What a Lone Glutamate Asks of a Nanobody

The residue to watch on this target is a glutamate. It sits on a strand with greasy neighbors, a valine and a leucine on nearby strands and an alanine on the helix alongside, so a binder landing here had to satisfy a negative charge and an oily patch at once. The target was an ASCH domain-containing protein known from marine sediment metagenome sequence, and the binder was a nanobody.

Nobody measured binding for anything described here; the structures and the outcomes alike were computed. Numbering runs straight along each chain as shown.

The target: MALENWVKLPVGKVVCMRFKEYRVTPREITDPFWKTPRTVESLLFLVSHVDGKPVDKTFSVVSEKLALEFKPYLEDGSYRGYEWCLVKDAPGFVAPRIAKRTRI

The starting nanobody: QVQLVESGGSLVQPGGSLRLSCAASGRTSSVRLMGWFRQAPGKEREFVAAINLRFGLTNYADSAKGRFTLSRDNTKNTVYLQMNSLKPDDTAVYYCAASTSSPFRRGESDYAYWGQGTQVTVSS

Predicted structure:
């Protein structure tokens, strides 16, 4: 089975991304309690840069709380004008948080 | 399997505001989008706005942008269309619609469930 081409967030490491598009799309995850597959909606970003390096990857948000932090910037396209630095504080099914948003 | 009931349609003067509600009941767990279409006399039904129920993200037709705000209350399975700065051209029957699709959709055929409609009339 091939790996997904997505941005990985190592625990404790700040990863900075620039985004070029977003959409809402279904995503399969492993249920954290039952350990079985289930489908959830995700906010999917197409990533143009990771830590300043051009890439062609994706970044997927399943957490409603994290998605709401992006929401004010989505409809008018302003999210494209920022570098978004995220960090995952713990392993497993733990949503990352936005550590820094910097205008570009 | 999903029932949609609109309310809040009324007669208002130009420049006025109106809030439409759409309550969903039945097997609502599969519903991903709720939205509004409208149909003026003699015209085809046209898309107005849609909201993704998981994240609250919205998608507006150009005619609605800047004047209408779509919001949701998932605890009540209800969406609201706040319409401001109403114009005579906004006169129509407004229909609530629901879809099991996650990506935003604007076509009538993309929505499986429909309400009965509520009349909005903007007249001086």
């Amino acid at each position: 089975m091939a790996l997904e081409n997505w941005v990985k967030l190592p625990v404790g490491k700040v990863v900075c991304m620039r985004f070029k598009e977003y959409r809402v799309t279904p995503r399969e995850i492993t249920d954290p309690f039952w350990k079985t597959p289930r489908t959830v909606e995700s906010l999917l970003f197409l990533v143009s840069h990771v830590d300043g390096k051009p890439v062609d990857k994706t970044f997927s948000v399943v957490s409603e709380k994290l998605a709401l932090e992006f929401k004010p910037y989505l409809e008018d396209g302003s999210y494209r004008g920022y570098e978004w630095c995220l960090v995952k504080d713990a392993p497993g099914f733990v949503a990352p948080r936005i550590a820094k948003r910097t205008r570009i | 399997q999903v029932q949609l009931v609109e309310s809040g349609g009324s007669l208002v003067q130009p420049g006025g505001s109106l809030r439409l509600s759409c309550a969903a009941s039945g097997r609502t767990s599969s519903v991903r989008l709720m939205g509004w279409f409208r149909q003026a006399p003699g015209k085809e039904r046209e898309f107005v706005a849609a909201i993704n129920l998981r994240f609250g993200l919205t998608n507006y037709a150009d005619s609605a942008k800047g004047r209408f705000t779509l919001s949701r209350d998932n605890t009540k399975n209800t969406v609201y269309l706040q319409m401001n700065s109403l114009k005579p051209d906004d006169t129509a029957v407004y229909y609530c619609a629901a879809s099991t699709s996650s990506p935003f959709r604007r076509g009538e055929s993309d929505y499986a469930y429909w309400g009965q409609g509520t009349q909005v009339t903007v007249s001086s």

The glutamate is the target's E41, with V24, S42 and L43 on the strands around it. The helix beside them supplies E64, A67, K71 and L74, and E75 follows in a loop. In the starting model, the binder's first loop sent R32 to E41 as a salt bridge. Its second loop did most of the covering, from N52 through T58, and its third loop reached the strands with S102. Each trial below was made on the incumbent, the best design up to that point.

The first trial paired two swaps in the second loop, N52I + F55L. The old N52 hydrogen-bonded to the target's E41, while F55 spread over V24, E41, S42, L43, E64 and A67. Status of N52I + F55L: predicted affinity improved greatly over the starting design, and the pair became the incumbent. I52 now lay against V24 and E41, L55 touched a smaller set, E41, S42 and A67, and the binder's R54 gained a salt bridge with E41. Perhaps the slimmer leucine let R54 come closer to the acid, but the trial could not say which swap mattered.

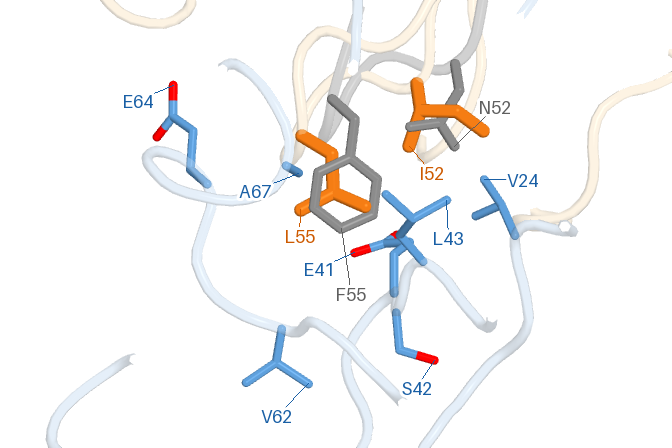
Close-up of N52I + F55L, with the old side chains gray, the new ones orange and the target's residues, including V24, E41, S42 and A67, blue. Here and below, any dashes link polar atoms that lie close in one sampled model; the description keeps to bonds found in a majority of the models.

Next came R32N + L55V. R32 held E41 by charge and contact, and L55 rested on E41, S42 and A67. The complex between the target and the R32N + L55V variant was predicted to bind far less tightly than the incumbent, which stayed. The model gave no reliable placement, so new contacts could not be read. Asparagine carries no charge to offer E41, and valine is shorter than leucine; either could have hurt, and the trial did not separate them.

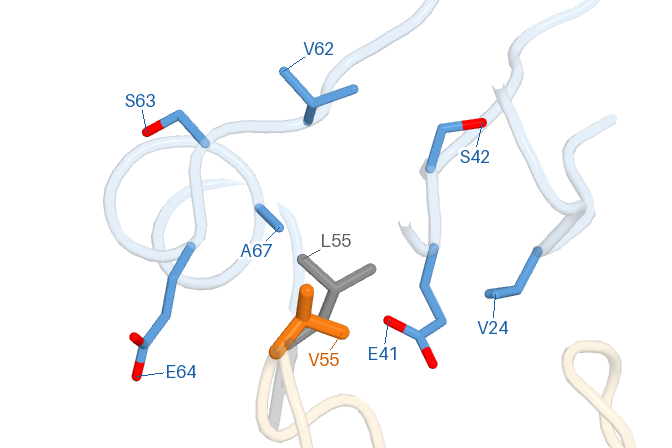
Close-up of L55V, the variant laid onto the earlier design's pose, near the target's V24, E41, S42 and A67.

The third loop had its turn with F104Q. The old F104 lay against the target's V24. F104Q in the binder: likely a much poorer binder than the incumbent, by prediction, so it was dropped. Q104 still touched V24, but R54 lost its packing against E41. A likely reason is that a polar amide is a weaker partner for valine than an aromatic ring.

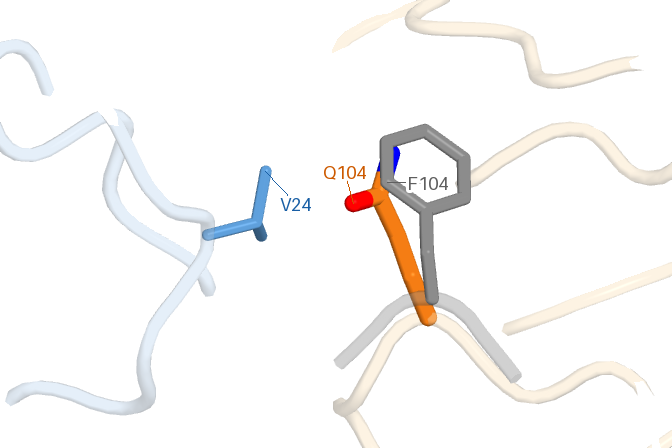
Close-up of F104Q beside the target's V24.

Back in the second loop, the trial was L55T, at the leucine that rested on E41, S42 and A67. It seems that the L55T variant would bind the target far less strongly than the incumbent, which was kept. No dependable pose came out of the modelling. Threonine is shorter and more polar than leucine, which probably suited the oily side of this pocket poorly.

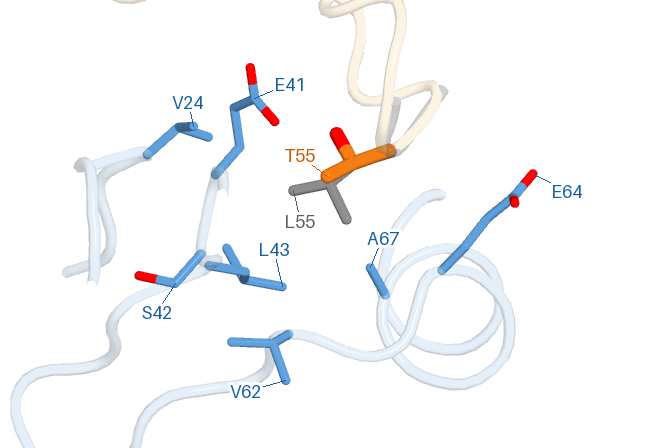
Close-up of L55T, the variant laid onto the earlier design's pose, near the target's V24, E41, S42, L43 and A67.

T58V followed, further along the same loop. T58 sat against the target's K71. Put simply, T58V was predicted to make this binder stick to the target less tightly, a plain loss rather than a large one, and the incumbent stood. V58 made only light contact with K71 and E75. The two side chains are close in size, so the lost hydroxyl, next to two charged residues, is the likelier culprit.

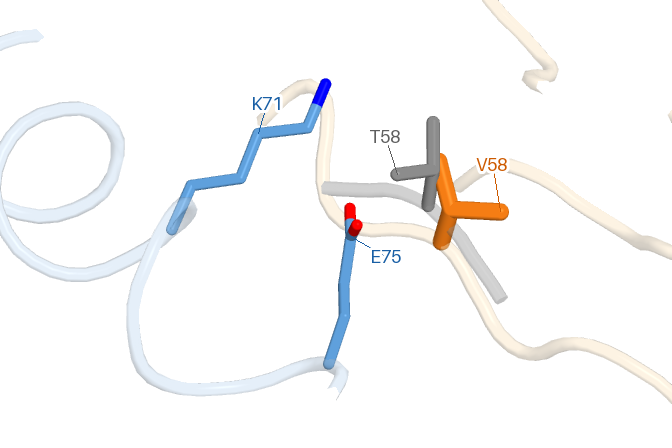
Close-up of T58V beside the target's K71 and E75.

The next trial joined R54L + S102A. R54 was the busiest side chain in the incumbent: it packed on the target's V40 and E41, hydrogen-bonded to the backbone of E41 and V62, and formed a salt bridge with E41. S102 packed on E41. Introducing R54L + S102A into the binder was predicted to lower its affinity for the target by a wide margin, and neither swap was carried forward. The model could not settle on a pose. Leucine cannot replace the charge or the hydrogen bonds of arginine, a probable factor, though the alanine's share stayed unknown.

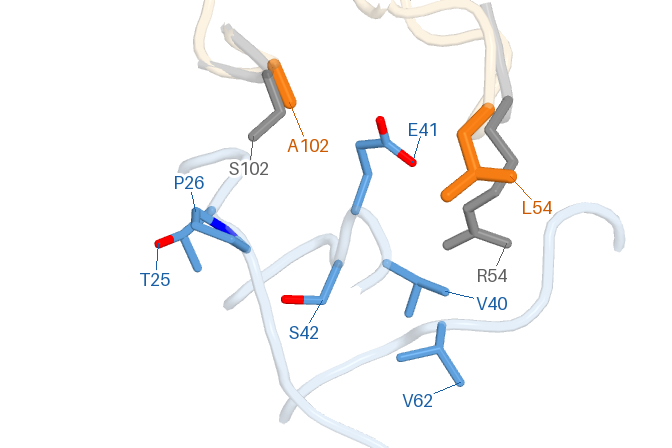
Close-up of R54L + S102A, the variant laid onto the earlier design's pose, near the target's P26, V40, E41 and V62.

R54H then tested the same arginine alone, with the same contacts at stake on V40, E41 and V62. Status of R54H: predicted affinity much diminished versus the incumbent, which remained in place. Again no trustworthy pose emerged. Histidine is shorter and usually carries little positive charge at neutral pH, so it probably made a weak stand-in opposite E41.

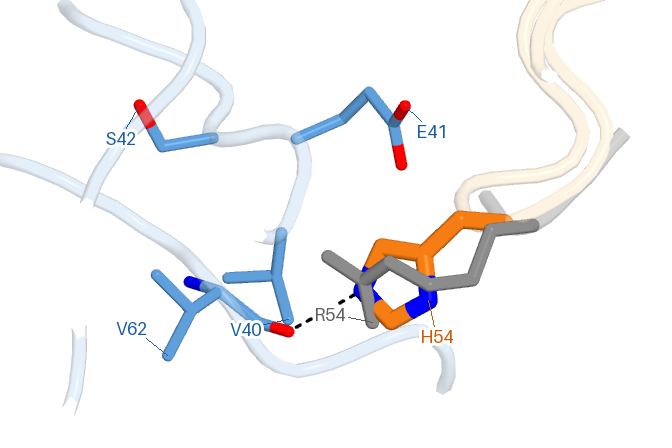
Close-up of R54H near the target's V40, E41, S42 and V62.

What if the positive charge was kept? That was half of R54K + F104I, which also replaced the phenylalanine lying against V24. The complex between the target and the R54K + F104I variant was predicted to bind far less tightly than the incumbent, so both swaps were set aside. The binding pose was too uncertain to interpret. Lysine keeps the charge but has fewer hydrogen-bonding groups than arginine, and isoleucine lacks the ring; the blame could not be divided.

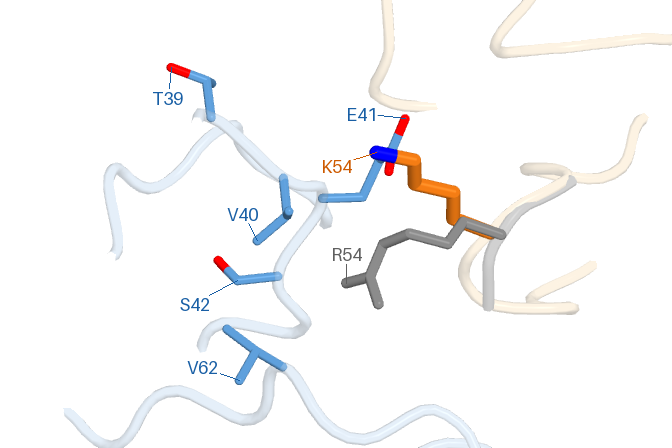
Close-up of R54K, the variant laid onto the earlier design's pose, near the target's V40, E41 and V62.

The trial after that moved to the edge of the second loop with N59D. N59 only grazed the target's E75. N59D in the binder: likely on par with the incumbent, by prediction, and the incumbent was retained. D59 grazed E75 in the same way. Two acids side by side might be expected to repel, but a contact this light probably had little influence.

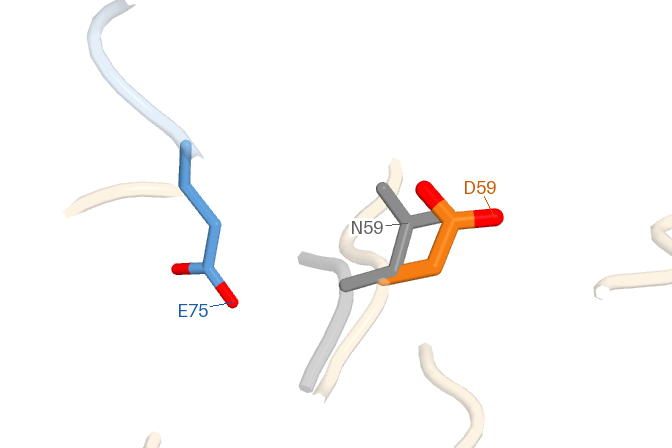
Close-up of N59D beside the target's E75.

L57F + P103V came next. L57 packed on the target's L43, A67, K71 and L74, and P103 just brushed V24. It seems that the L57F + P103V variant would bind the target far less strongly than the incumbent, which carried on. Yet F57 kept all those contacts and added V24, while V103 reached T25 and P26. On the debit side, R54 no longer packed on E41, nor Y60 on E75. The contacts do not fully explain so large a predicted drop, and more touching clearly did not guarantee a better score in the prediction.

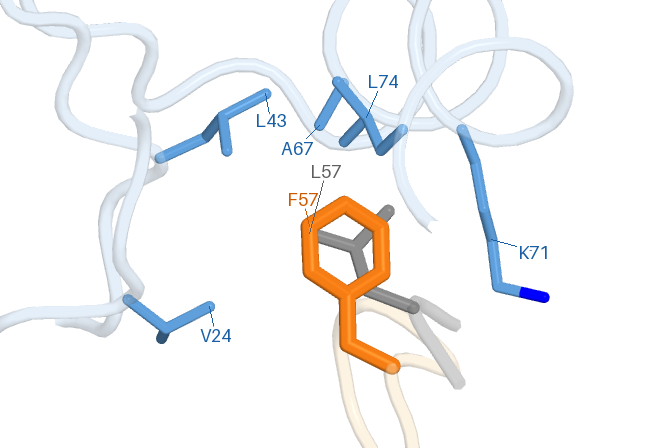
Close-up of L57F near the target's V24, L43, A67, K71 and L74.

F104D returned to the phenylalanine that lay against V24. Put simply, F104D was predicted to make this binder stick to the target much less tightly, and it was not kept. D104 hardly met V24, and S102 lost its packing on E41. A charged, compact side chain is a poor match for a valine, which is the simplest reading.

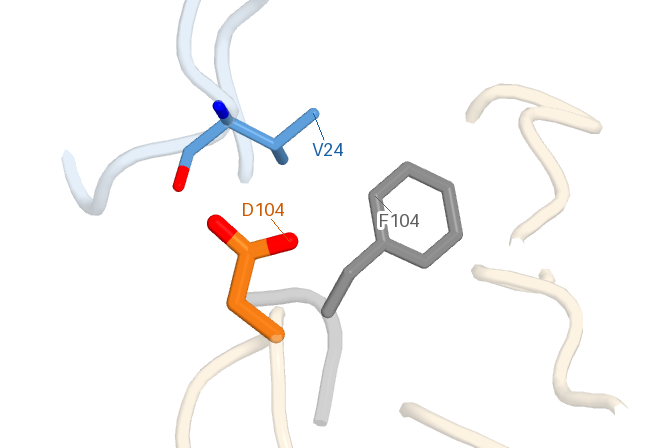
Close-up of F104D beside the target's V24.

Then came L55F + F104L, which put the starting residue back at 55 and a leucine at 104. The old L55 rested on E41, S42 and A67; the old F104 lay against V24. Introducing L55F + F104L into the binder was predicted to lower its affinity for the target greatly, so the incumbent stayed. The modelling offered no firm pose. Phenylalanine may have been too bulky at 55, or the missing ring at 104 may have told; this trial left both open.

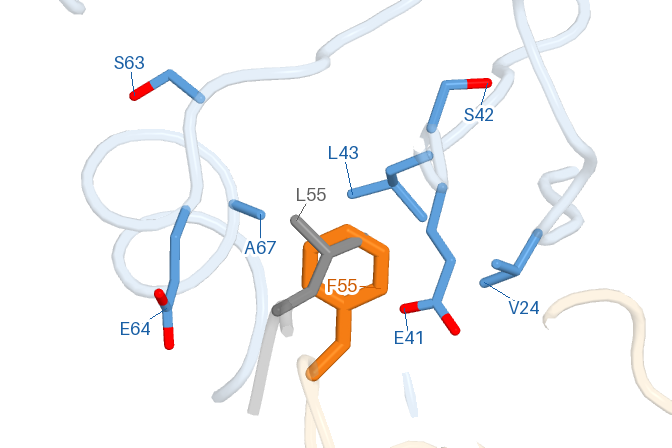
Close-up of L55F near the target's V24, E41, S42, L43 and A67.

S102G stripped the side chain from a serine that packed on the target's E41. Status of S102G: predicted affinity retained from the incumbent, with no reason to replace it. G102 made only faint contact with V24 and E41. The serine's contact was probably a minor one at this stage, since losing it cost so little.

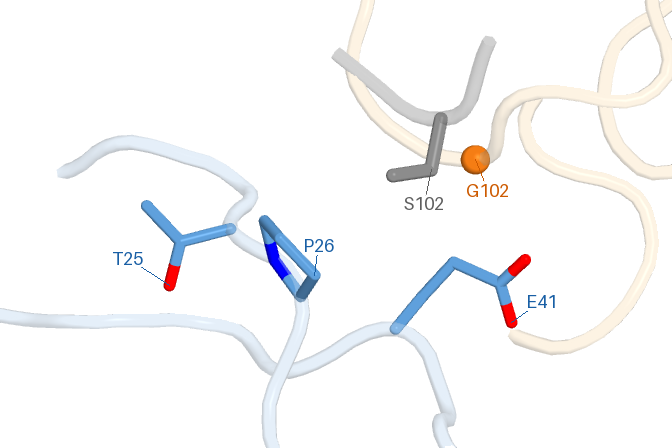
Close-up of S102G near the target's T25, P26 and E41.

Would a second arginine near E41 help? L55R asked that, replacing the leucine on E41, S42 and A67. The complex between the target and the L55R variant was predicted to bind far less tightly than the incumbent, which was left unchanged. No pose could be relied on. The likely trouble is a long, charged side chain where a greasy one had sat beside A67; an acid nearby was not enough to rescue it.

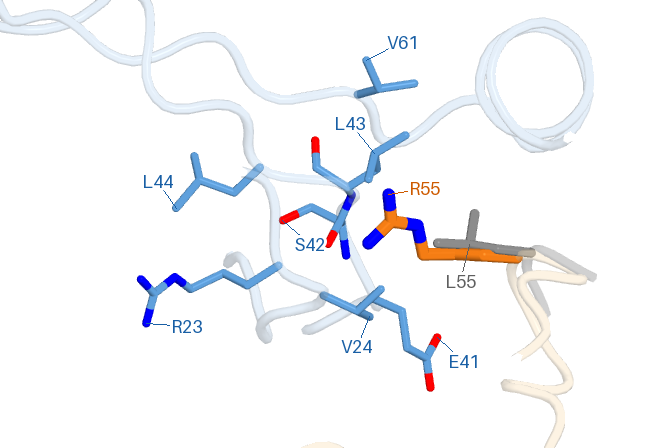
Close-up of L55R, the variant laid onto the earlier design's pose, near the target's V24, E41, S42 and L43.

L55F was then tried by itself, against the same contacts on E41, S42 and A67. L55F in the binder: likely a much poorer binder than the incumbent, by prediction, and it was discarded. Its pose was unresolved. Size is the probable problem, since phenylalanine is just as greasy as leucine but larger. The result also shed light on the first trial: with I52 in place, the predicted gain depended on having leucine at 55.

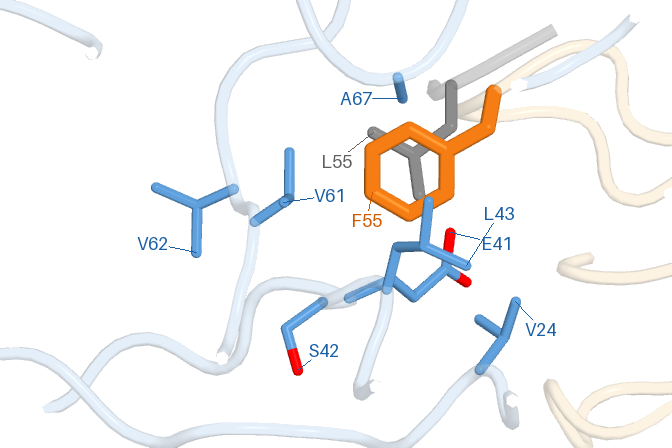
Close-up of L55F near the target's V24, E41, S42, L43 and A67.

P103A went back to the third loop, where P103 brushed V24. It seems that the P103A variant would bind the target more strongly than the incumbent, a plain predicted gain, and it became the new incumbent. A103 itself touched V24 no more than before. Its neighbor S102, however, now packed on P26 and hydrogen-bonded to E41, while R54 gave up packing on E41. Alanine is less rigid than proline, which may have let the loop settle differently.

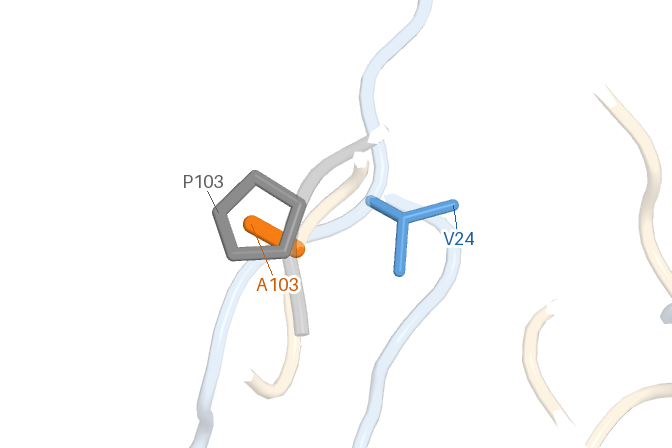
Close-up of P103A beside the target's V24.

On this new incumbent, the trial was N59T + F104N. N59 now hydrogen-bonded to E75, and F104 still lay against V24. Put simply, N59T + F104N was predicted to make this binder stick to the target much less tightly, and the incumbent held. T59 only skimmed E75, and N104 had no steady contact with the target. Losing the aromatic ring is a likely contributor, as with the earlier single swaps at 104, but the threonine's part was not isolated.

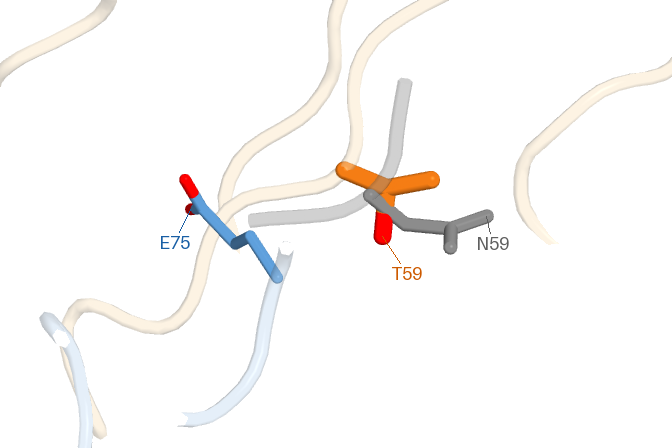
Close-up of N59T beside the target's E75.

L55F was repeated, now with A103 present. L55 still rested on E41, S42 and A67. Introducing L55F into the binder was again predicted to lower its affinity for the target by a large amount, and leucine was kept. As before, no clear pose was available. The added bulk remains the likeliest explanation, and the change at 103 did not make room for it.

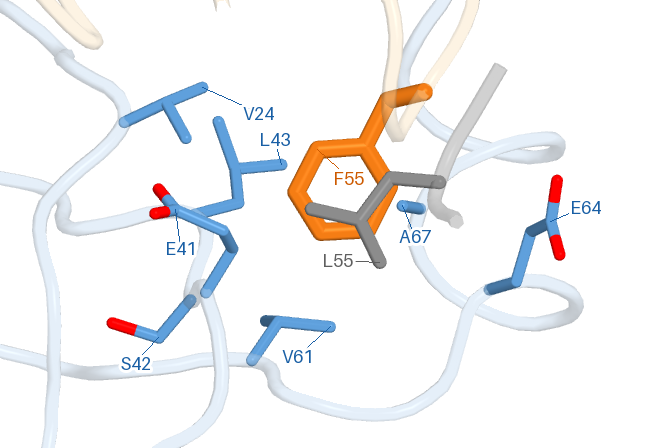
Close-up of L55F near the target's V24, E41, S42, L43 and A67.

The following trial was R54Q + L57A. R54 hydrogen-bonded to the backbone of E41 and V62 and formed its salt bridge with E41; L57 packed on L43, A67, K71 and L74. Status of R54Q + L57A: predicted affinity far below the incumbent's, so neither swap was adopted. The variant's pose could not be pinned down. Glutamine has no charge for E41 and alanine has little surface for the helix, and the two losses could not be told apart.

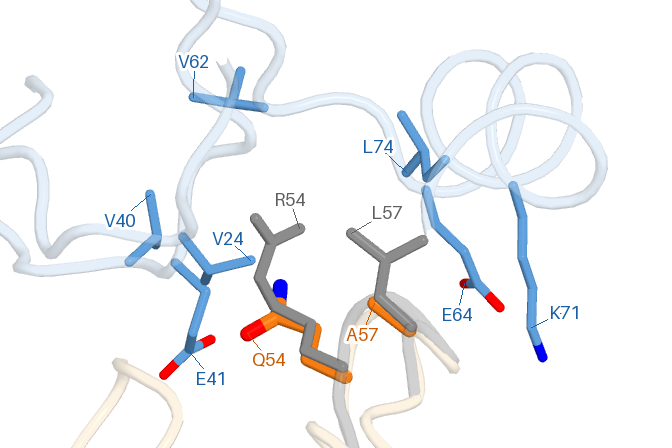
Close-up of R54Q + L57A, the variant laid onto the earlier design's pose, near the target's E41, V62, K71 and L74.

That was the last trial. The best design overall was the incumbent from P103A, which differed from the start by N52I, F55L and P103A and was predicted to bind far better than it.

The final nanobody: QVQLVESGGSLVQPGGSLRLSCAASGRTSSVRLMGWFRQAPGKEREFVAAIILRLGLTNYADSAKGRFTLSRDNTKNTVYLQMNSLKPDDTAVYYCAASTSSAFRRGESDYAYWGQGTQVTVSS

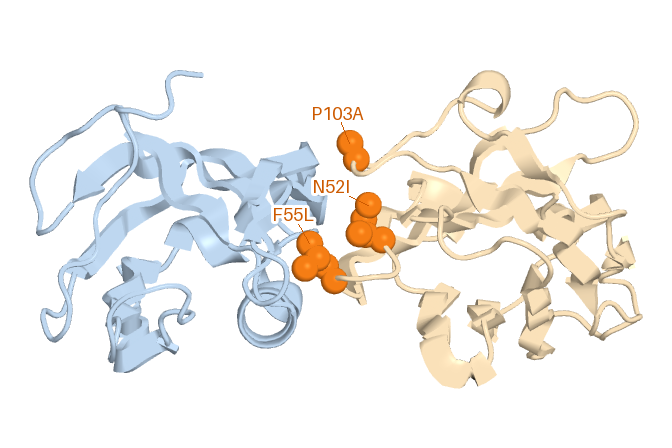
The whole final complex, with the target pale blue, the binder pale orange and the side chains that differ from the start shown as orange spheres.

So what did this target want from a binder? Around E41, the predictions favored arginine at binder position 54. Histidine alone was predicted to be far worse, and leucine, lysine and glutamine fared no better, though each came with a second swap. R32 also bridged to E41, but was only tested alongside a change at 55.

Beside that charge, the predictions favored leucine at 55, against S42 and A67. Threonine, arginine and phenylalanine each failed there alone, and valine failed in company, so the advice is to avoid side chains that are shorter, charged or bulkier. I52 suited V24 on paper, but its own worth was never isolated.

At 104 the predictions favored the aromatic ring of phenylalanine against V24; glutamine and aspartate were each predicted to be much worse alone. Leucine at 57 covered L43 and the helix, and its replacements failed only in pairs, so that lesson is softer. Threonine was favored over valine at 58, near K71.

Elsewhere there was more freedom. Aspartate at 59 and glycine at 102 were predicted to be neutral, both before P103A changed the contacts around them. At 103, alanine was favored over proline. The broad lesson, as far as prediction goes, is to meet E41 with arginine, cover its greasy neighbors with side chains of the proper size, and not count on extra contact alone.